Client: A glutamate on a target loop, beside a patch of aromatic side chains, stands out at this site. The target is the flagellar assembly factor FliW from Natranaerobiales.

Target sequence: MKITSPHFGEIEVNEDKIITFPTGLIGFSDCKRYLLLEGEQGTPFWYLQSVEQEDLFFVMIDPTNFFEDYQIEPSSQDLAAIDLKESENAVILTLVTVPEQDIKSATVNLKGPVIINPDRRLGKQIVLHPSDYTTKHPLFNDQGTKARGAV

Starting binder, a 90-residue minibinder: MSDEEKGKELIERAKTEDDFVEIALQIVIWRLKANKAKYKLERTSDEEEKREYKEKAELLERLIEEHKEFLKENGYENWGKNYVEKMKNQ

Structure prediction before any mutation:
Amino acid sequence: MKITSPHFGEIEVNEDKIITFPTGLIGFSDCKRYLLLEGEQGTPFWYLQSVEQEDLFFVMIDPTNFFEDYQIEPSSQDLAAIDLKESENAVILTLVTVPEQDIKSATVNLKGPVIINPDRRLGKQIVLHPSDYTTKHPLFNDQGTKARGAV
Amino acid sequence: MSDEEKGKELIERAKTEDDFVEIALQIVIWRLKANKAKYKLERTSDEEEKREYKEKAELLERLIEEHKEFLKENGYENWGKNYVEKMKNQ
């Protein structure tokens, strides 16, 4: 199976690699089947590419690479929705937004992470409640991103 | 500011992890721009536009590779597993 993205060109789709989001992503509930693509070699970015809407994708990061203290406890209901019993078995990724291609204003949705059961290939965007995490956490600020490599 | 000038500024200013993250995200933006230029190059019949798209794609490819090499030289090649393990001394 092949799809053609105006952003990534021709993508070979293996049905075994498709991740199903039964409720889609917030604001995109009609798109439920995605590929998780590794970003440019040597960068920390991932792409969640829709196989149903070829021009739709999301940029994501592993938040533990950027935010040392980021820890979440998905509810038992959210874990059950992706056929998981324990939170340590979930892959956790967060969406990055770059408004108008302005890198310095990029944000990370720490309140609405994507959780994935890698064995069942089921995913869900959850909303953390109650949480001090925000939906538009700055990626770049003097105190927001820890300089772990430079210490 | 041209992409070439932006690339030079990013390397000259790079000191903190935020600066290297900014470079990594800029590489993403350049890859998307380069792919779009290649997509348009294949779909235009105008020879001047073909030249412009080809030159744009080639410039962006060079900037991407230069900045990937810079990240590697500074220990920012494998951001996932290796990067995290370095930071945590695991």

Consultant: That is the target's E40, and binder helix 2 lies across it and the neighboring F45 and Y47. All structures and binding outcomes here are computed predictions, not measurements.

Client: Trial 1 makes the binder mutations K68S/K88Q. K68 forms a salt bridge with target E40 and touches Q41, while K88 has no regular partner.

Consultant: Predicted binding is about unchanged, so the start remains the running best. S68 only grazes those residues, while Q88 meets target W46 and hydrogen-bonds with K17 and L36. The bridge may be dispensable, or the gains may offset its loss.

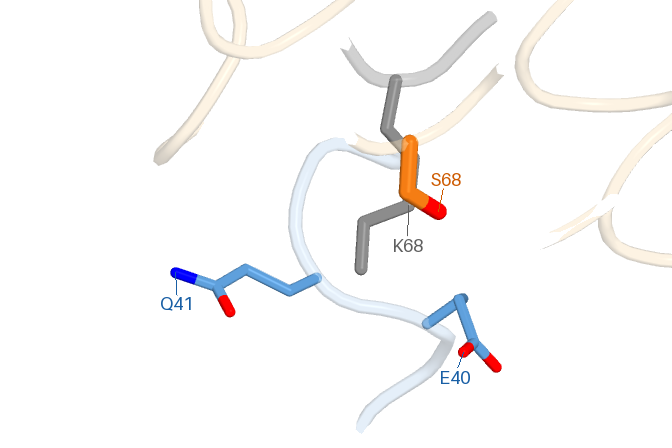
K68S near target E40 and Q41, with the old side chain gray, the new one orange and target residues blue. Each close-up shows one of several predicted models, with close polar atoms joined by dashes; the text follows the consensus of the predictions, so the two can differ.

Client: Trial 2 is R31K/K54E/K86F. R31 pairs with target E40, and neither lysine makes lasting contact.

Consultant: This is an equally good predicted binder, and the running best stands. K31 keeps the salt bridge, suggesting either positive side chain serves. E54 stays clear of the target, and F86 reaches target V91 without evident benefit.

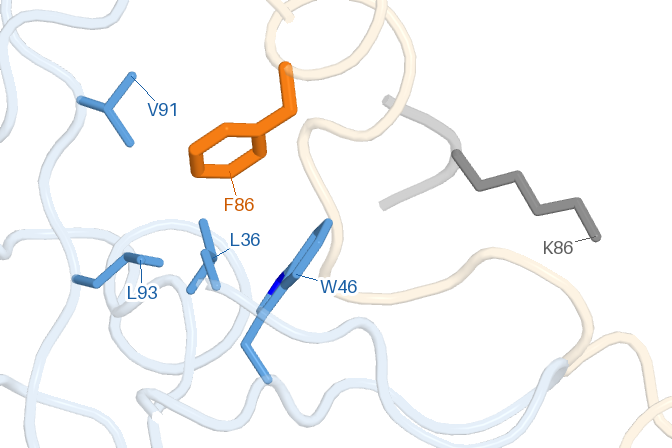
K86F near target L36, W46, V91 and L93, with the old binder laid onto the new pose.

Client: What about trial 3, Y83R/N89R in helix 4? Y83 brushes target N65, and N89 has no stable contact.

Consultant: The pair gives a better predicted binder and becomes the running best. R83 only skims target D62 and T64, and R89 finds no steady partner, so the contacts do not explain the gain.

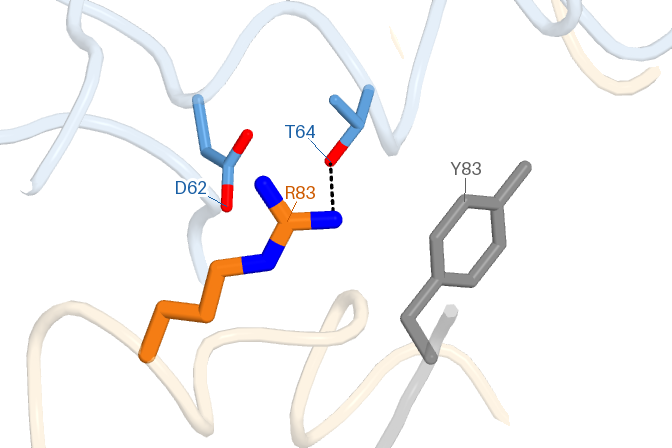
Y83R near target D62 and T64, with the old binder laid onto the new pose.

Client: Trial 4 is E22R/L32K/V84Y. E22 bridges to target K104 and lies against F140, L32 rests on F8 and F57, and V84 has no consistent partner.

Consultant: It is a far poorer predicted binder. R22 keeps only F140, and K32 loses its aromatic partners, although Y84 gains target W46, V91 and D62. Putting charge beside those rings and near K104 plausibly hurts, but no mutation is isolated.

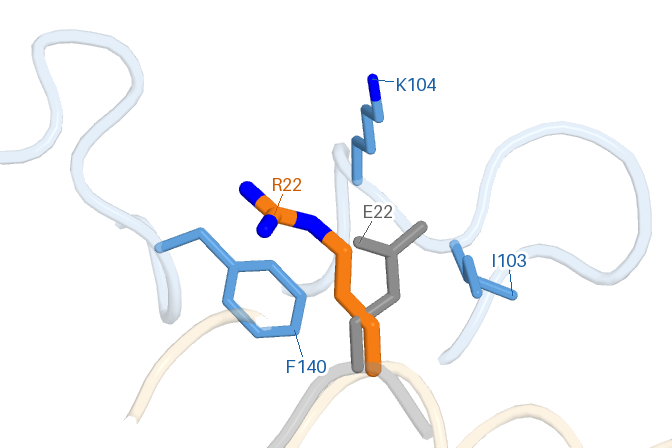
E22R near target I103, K104 and F140.

Client: Trial 5 tries A24K/I29T in helix 2. A24 sits against target T43, and I29 against I103.

Consultant: The result is a far poorer predicted binder, with no reliable placement on the target. Lysine may crowd the T43 loop, and threonine offers less hydrophobic surface, but both explanations are guesses.

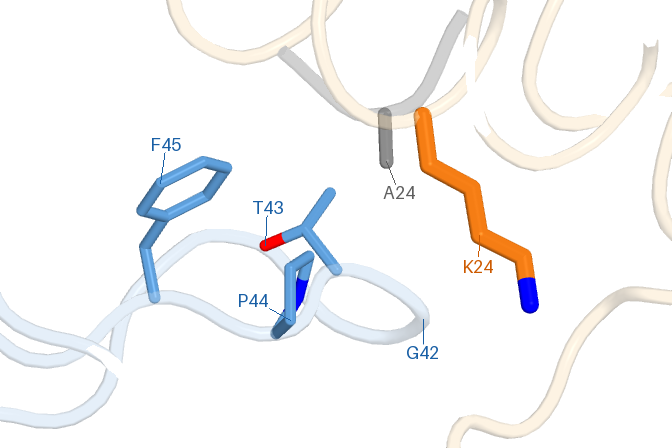
A24K near target G42, T43, P44 and F45.

Client: Trial 6 is A24M/Q26D/Q90K. A24 touches target T43, Q26 touches I103, and Q90 has no regular contact.

Consultant: This one is a poorer predicted binder. M24 reaches target T43 and P44, D26 stays on I103, and K90 grazes D119. Binder W79 loses its hydrogen bond to target G42. Extra bulk at 24 or a charge against isoleucine could be responsible.

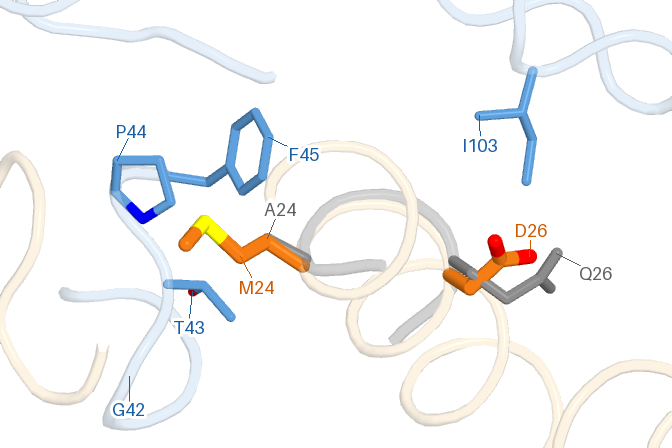
A24M/Q26D near target G42, T43, P44, F45 and I103.

Client: In trial 7, R31Q/I64S, both old residues meet target E40, R31 through a salt bridge and I64 by packing.

Consultant: Together they make a far poorer predicted binder. Q31 touches E40 without pairing charges, and S64 loses contact. Since lysine is tolerated at 31, positive charge there probably matters, though losing the isoleucine may contribute.

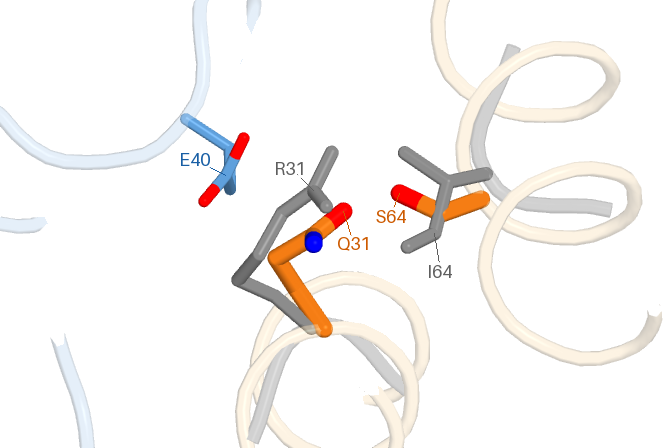
R31Q/I64S near target E40.

Client: Trial 8 brings I27P/V84T. I27 lies on target E40 and T43, while V84 makes no lasting contact.

Consultant: A far poorer predicted binder results, and its position is uncertain. Proline cannot donate a backbone hydrogen bond and likely distorts helix 2, making it the stronger suspect.

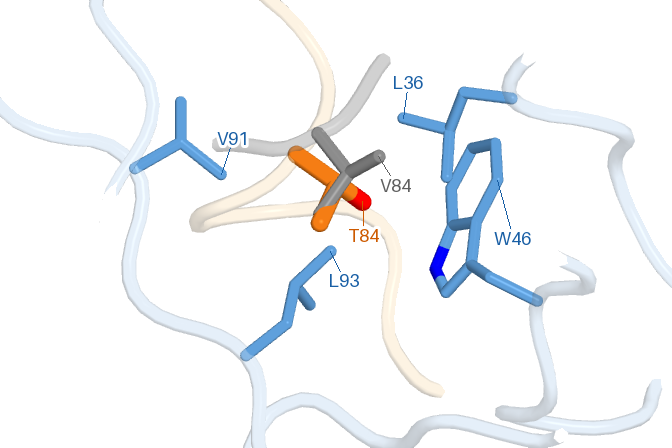
V84T near target L36, W46, V91 and L93.

Client: Trial 9 is N35V/K68N. N35 touches target H7 and hydrogen-bonds to its backbone. K68 pairs with E40 and touches Q41.

Consultant: The variant is a far poorer predicted binder and has no dependable docked arrangement. Valine's side chain cannot make that hydrogen bond. Trial 1 tolerates losing K68, which points toward N35V without proving it.

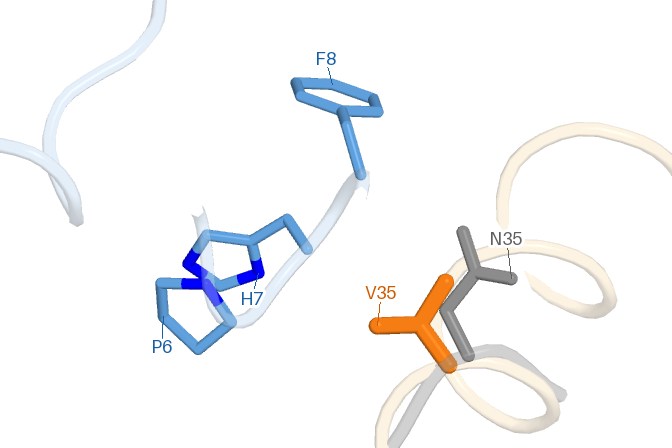
N35V near target P6, H7 and F8, with the variant laid onto the earlier design's pose.

Client: Trial 10 is E22M/K88A. E22 has its salt bridge to target K104 and its contact with F140, and K88 has no stable partner.

Consultant: This is a better predicted binder and the new running best. M22 lies against K104 and F140, A88 settles on target L36 and W46, and binder R83 gains backbone hydrogen bonds to target E88 and N89. The salt bridge is evidently expendable, and nonpolar side chains may suit both spots.

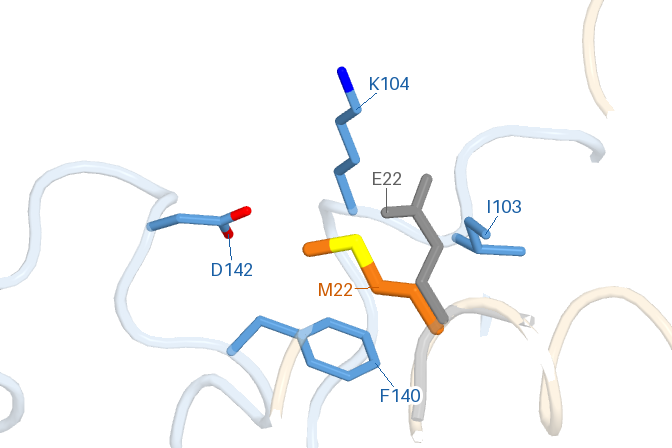
E22M near target I103, K104, F140 and D142.

Client: How does trial 11, D18I/W79I, fare? D18 touches target F140 and hydrogen-bonds to the N141 backbone. W79 covers T43 and P44 and bonds to the G42 backbone.

Consultant: It comes out a far poorer predicted binder. I18 retains F140 and I79 touches target P44 and F66, but both hydrogen bonds vanish, as do R83's bonds to target E88 and N89. Nonpolar contact apparently cannot replace these polar links.

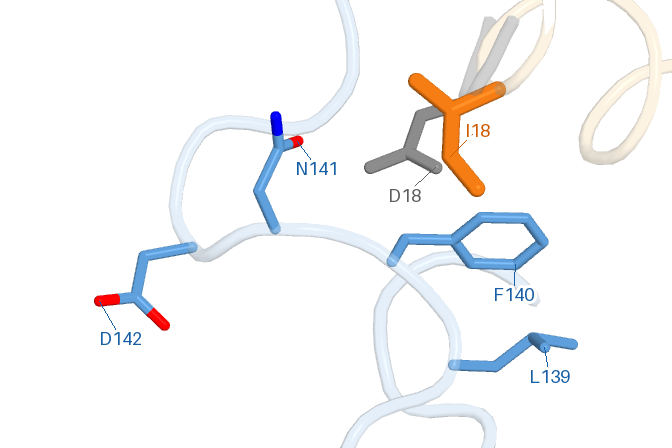
D18I near target L139, F140, N141 and D142.

Client: Trial 12 is K36V/E85S/M87F. K36 grazes target P6, and E85 touches W46 near the like-charged E38. M87 contacts I19, V91, I116 and P118, with a backbone hydrogen bond to R121.

Consultant: These yield a better predicted binder, which takes over as the running best. V36 meets target H7, and S85 keeps W46 without the repulsion. F87 retains the hydrophobic partners, adds L36, and packs against R121 instead of bonding to it. Fuller packing and charge relief may both help.

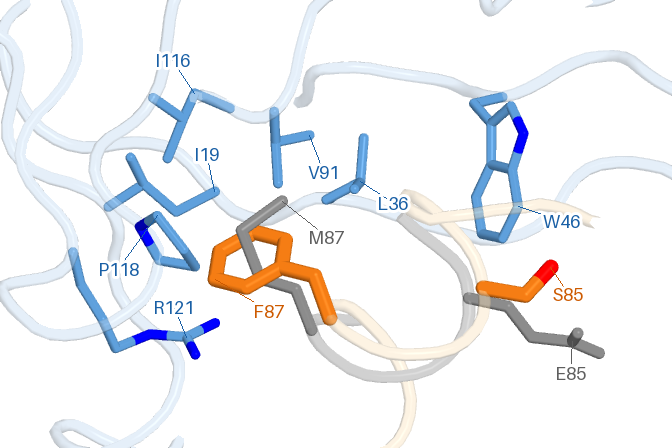
M87F/E85S near target I19, L36, W46, V91, I116, P118 and R121.

Client: Trial 13 puts L10W/R13W in helix 1. L10 rests on target I103, and R13 sits near the similarly charged K104.

Consultant: That makes a poorer predicted binder. W10 loses steady contact, while W13 lies against target R148. Any relief of repulsion seems outweighed, perhaps because tryptophan fits less well than leucine beside I103.

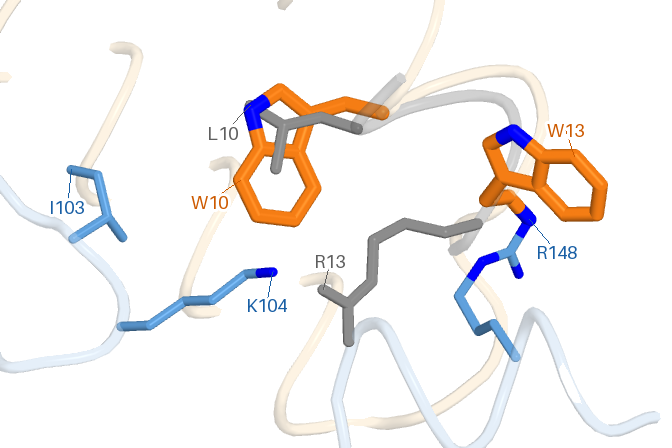
R13W/L10W near target I103, K104 and R148.

Client: Trial 14 is A24S/E77D/K86Q. A24 touches target T43, E77 brushes G42, and K86 has no consistent partner.

Consultant: It is neither a better nor a poorer predicted binder, so the running best stays. S24 touches T43 and F45, while D77 and Q86 remain peripheral. Beside the lysine and methionine variants, this suggests small size suits 24. W79 loses its G42 bond here too, so that bond alone seems inessential.

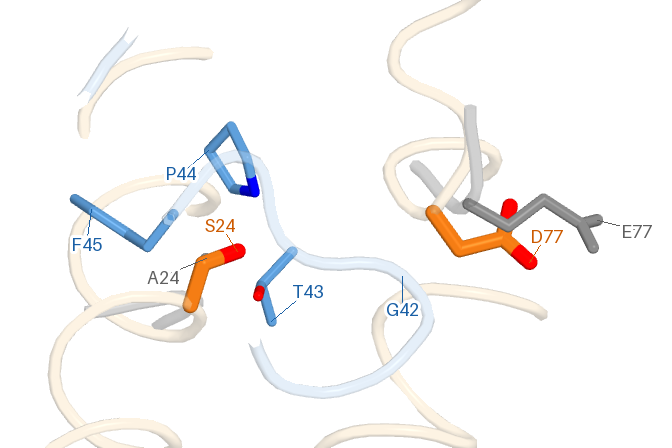
A24S/E77D near target G42, T43, P44 and F45.

Client: Trial 15 is V28I/R83Y. V28 sits on target F45 and Y47. R83 touches V91 and hydrogen-bonds to the E88 and A90 backbones.

Consultant: It is a comparable predicted binder and is not carried forward. I28 adds target T43, while Y83 loses those bonds and only skims T64. Either the effects cancel or neither matters much, so R83's share of trial 3's gain remains unclear.

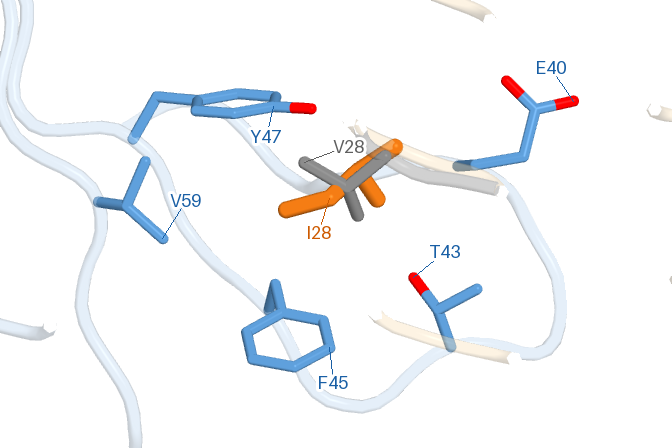
V28I near target E40, T43, F45, Y47 and V59.

Client: Which design is best overall?

Consultant: The one from trial 12, carrying E22M/K36V/Y83R/E85S/M87F/K88A/N89R. It is a far better predicted binder than the start, with a confidently modeled interface in which R89 pairs with target E38.

Final sequence: MSDEEKGKELIERAKTEDDFVMIALQIVIWRLKANVAKYKLERTSDEEEKREYKEKAELLERLIEEHKEFLKENGYENWGKNRVSKFARQ

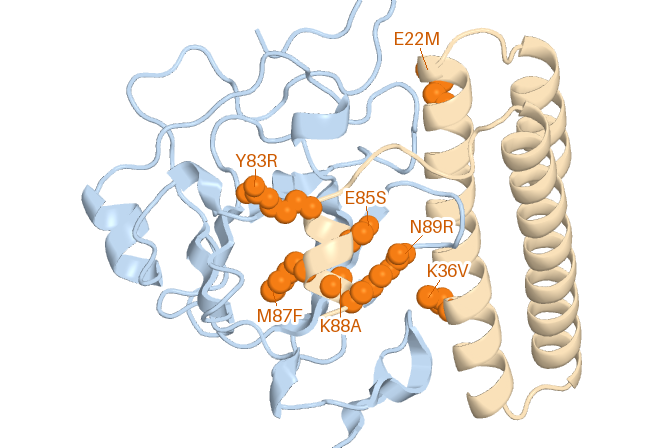
The final complex, with the target pale blue, the binder pale orange and side chains differing from the start as orange spheres.

Client: What does this target want from a binder?

Consultant: The predictions favor an unbroken helix 2 with hydrophobic residues at binder positions 21, 22, 25, 27, 28, 29 and 32, covering the target surface from F8 and F57 through F45 and Y47 to V98 and F140. Position 24 does best small. Target E40 favors a positive residue at 31, with I64 alongside. Hydrogen-bonding side chains at 18 and 35 and tryptophan at 79 look worth keeping.

On helix 4, they favor phenylalanine at 87 against target I19, L36, V91 and I116, small neutral residues at 85 and 88 beside W46, and arginine at 89 near E38. They disfavor proline in helix 2, lysine at 32, bulk at 24 and paired tryptophans at 10 and 13. Because the mutations come in groups, each single-position preference is an inference.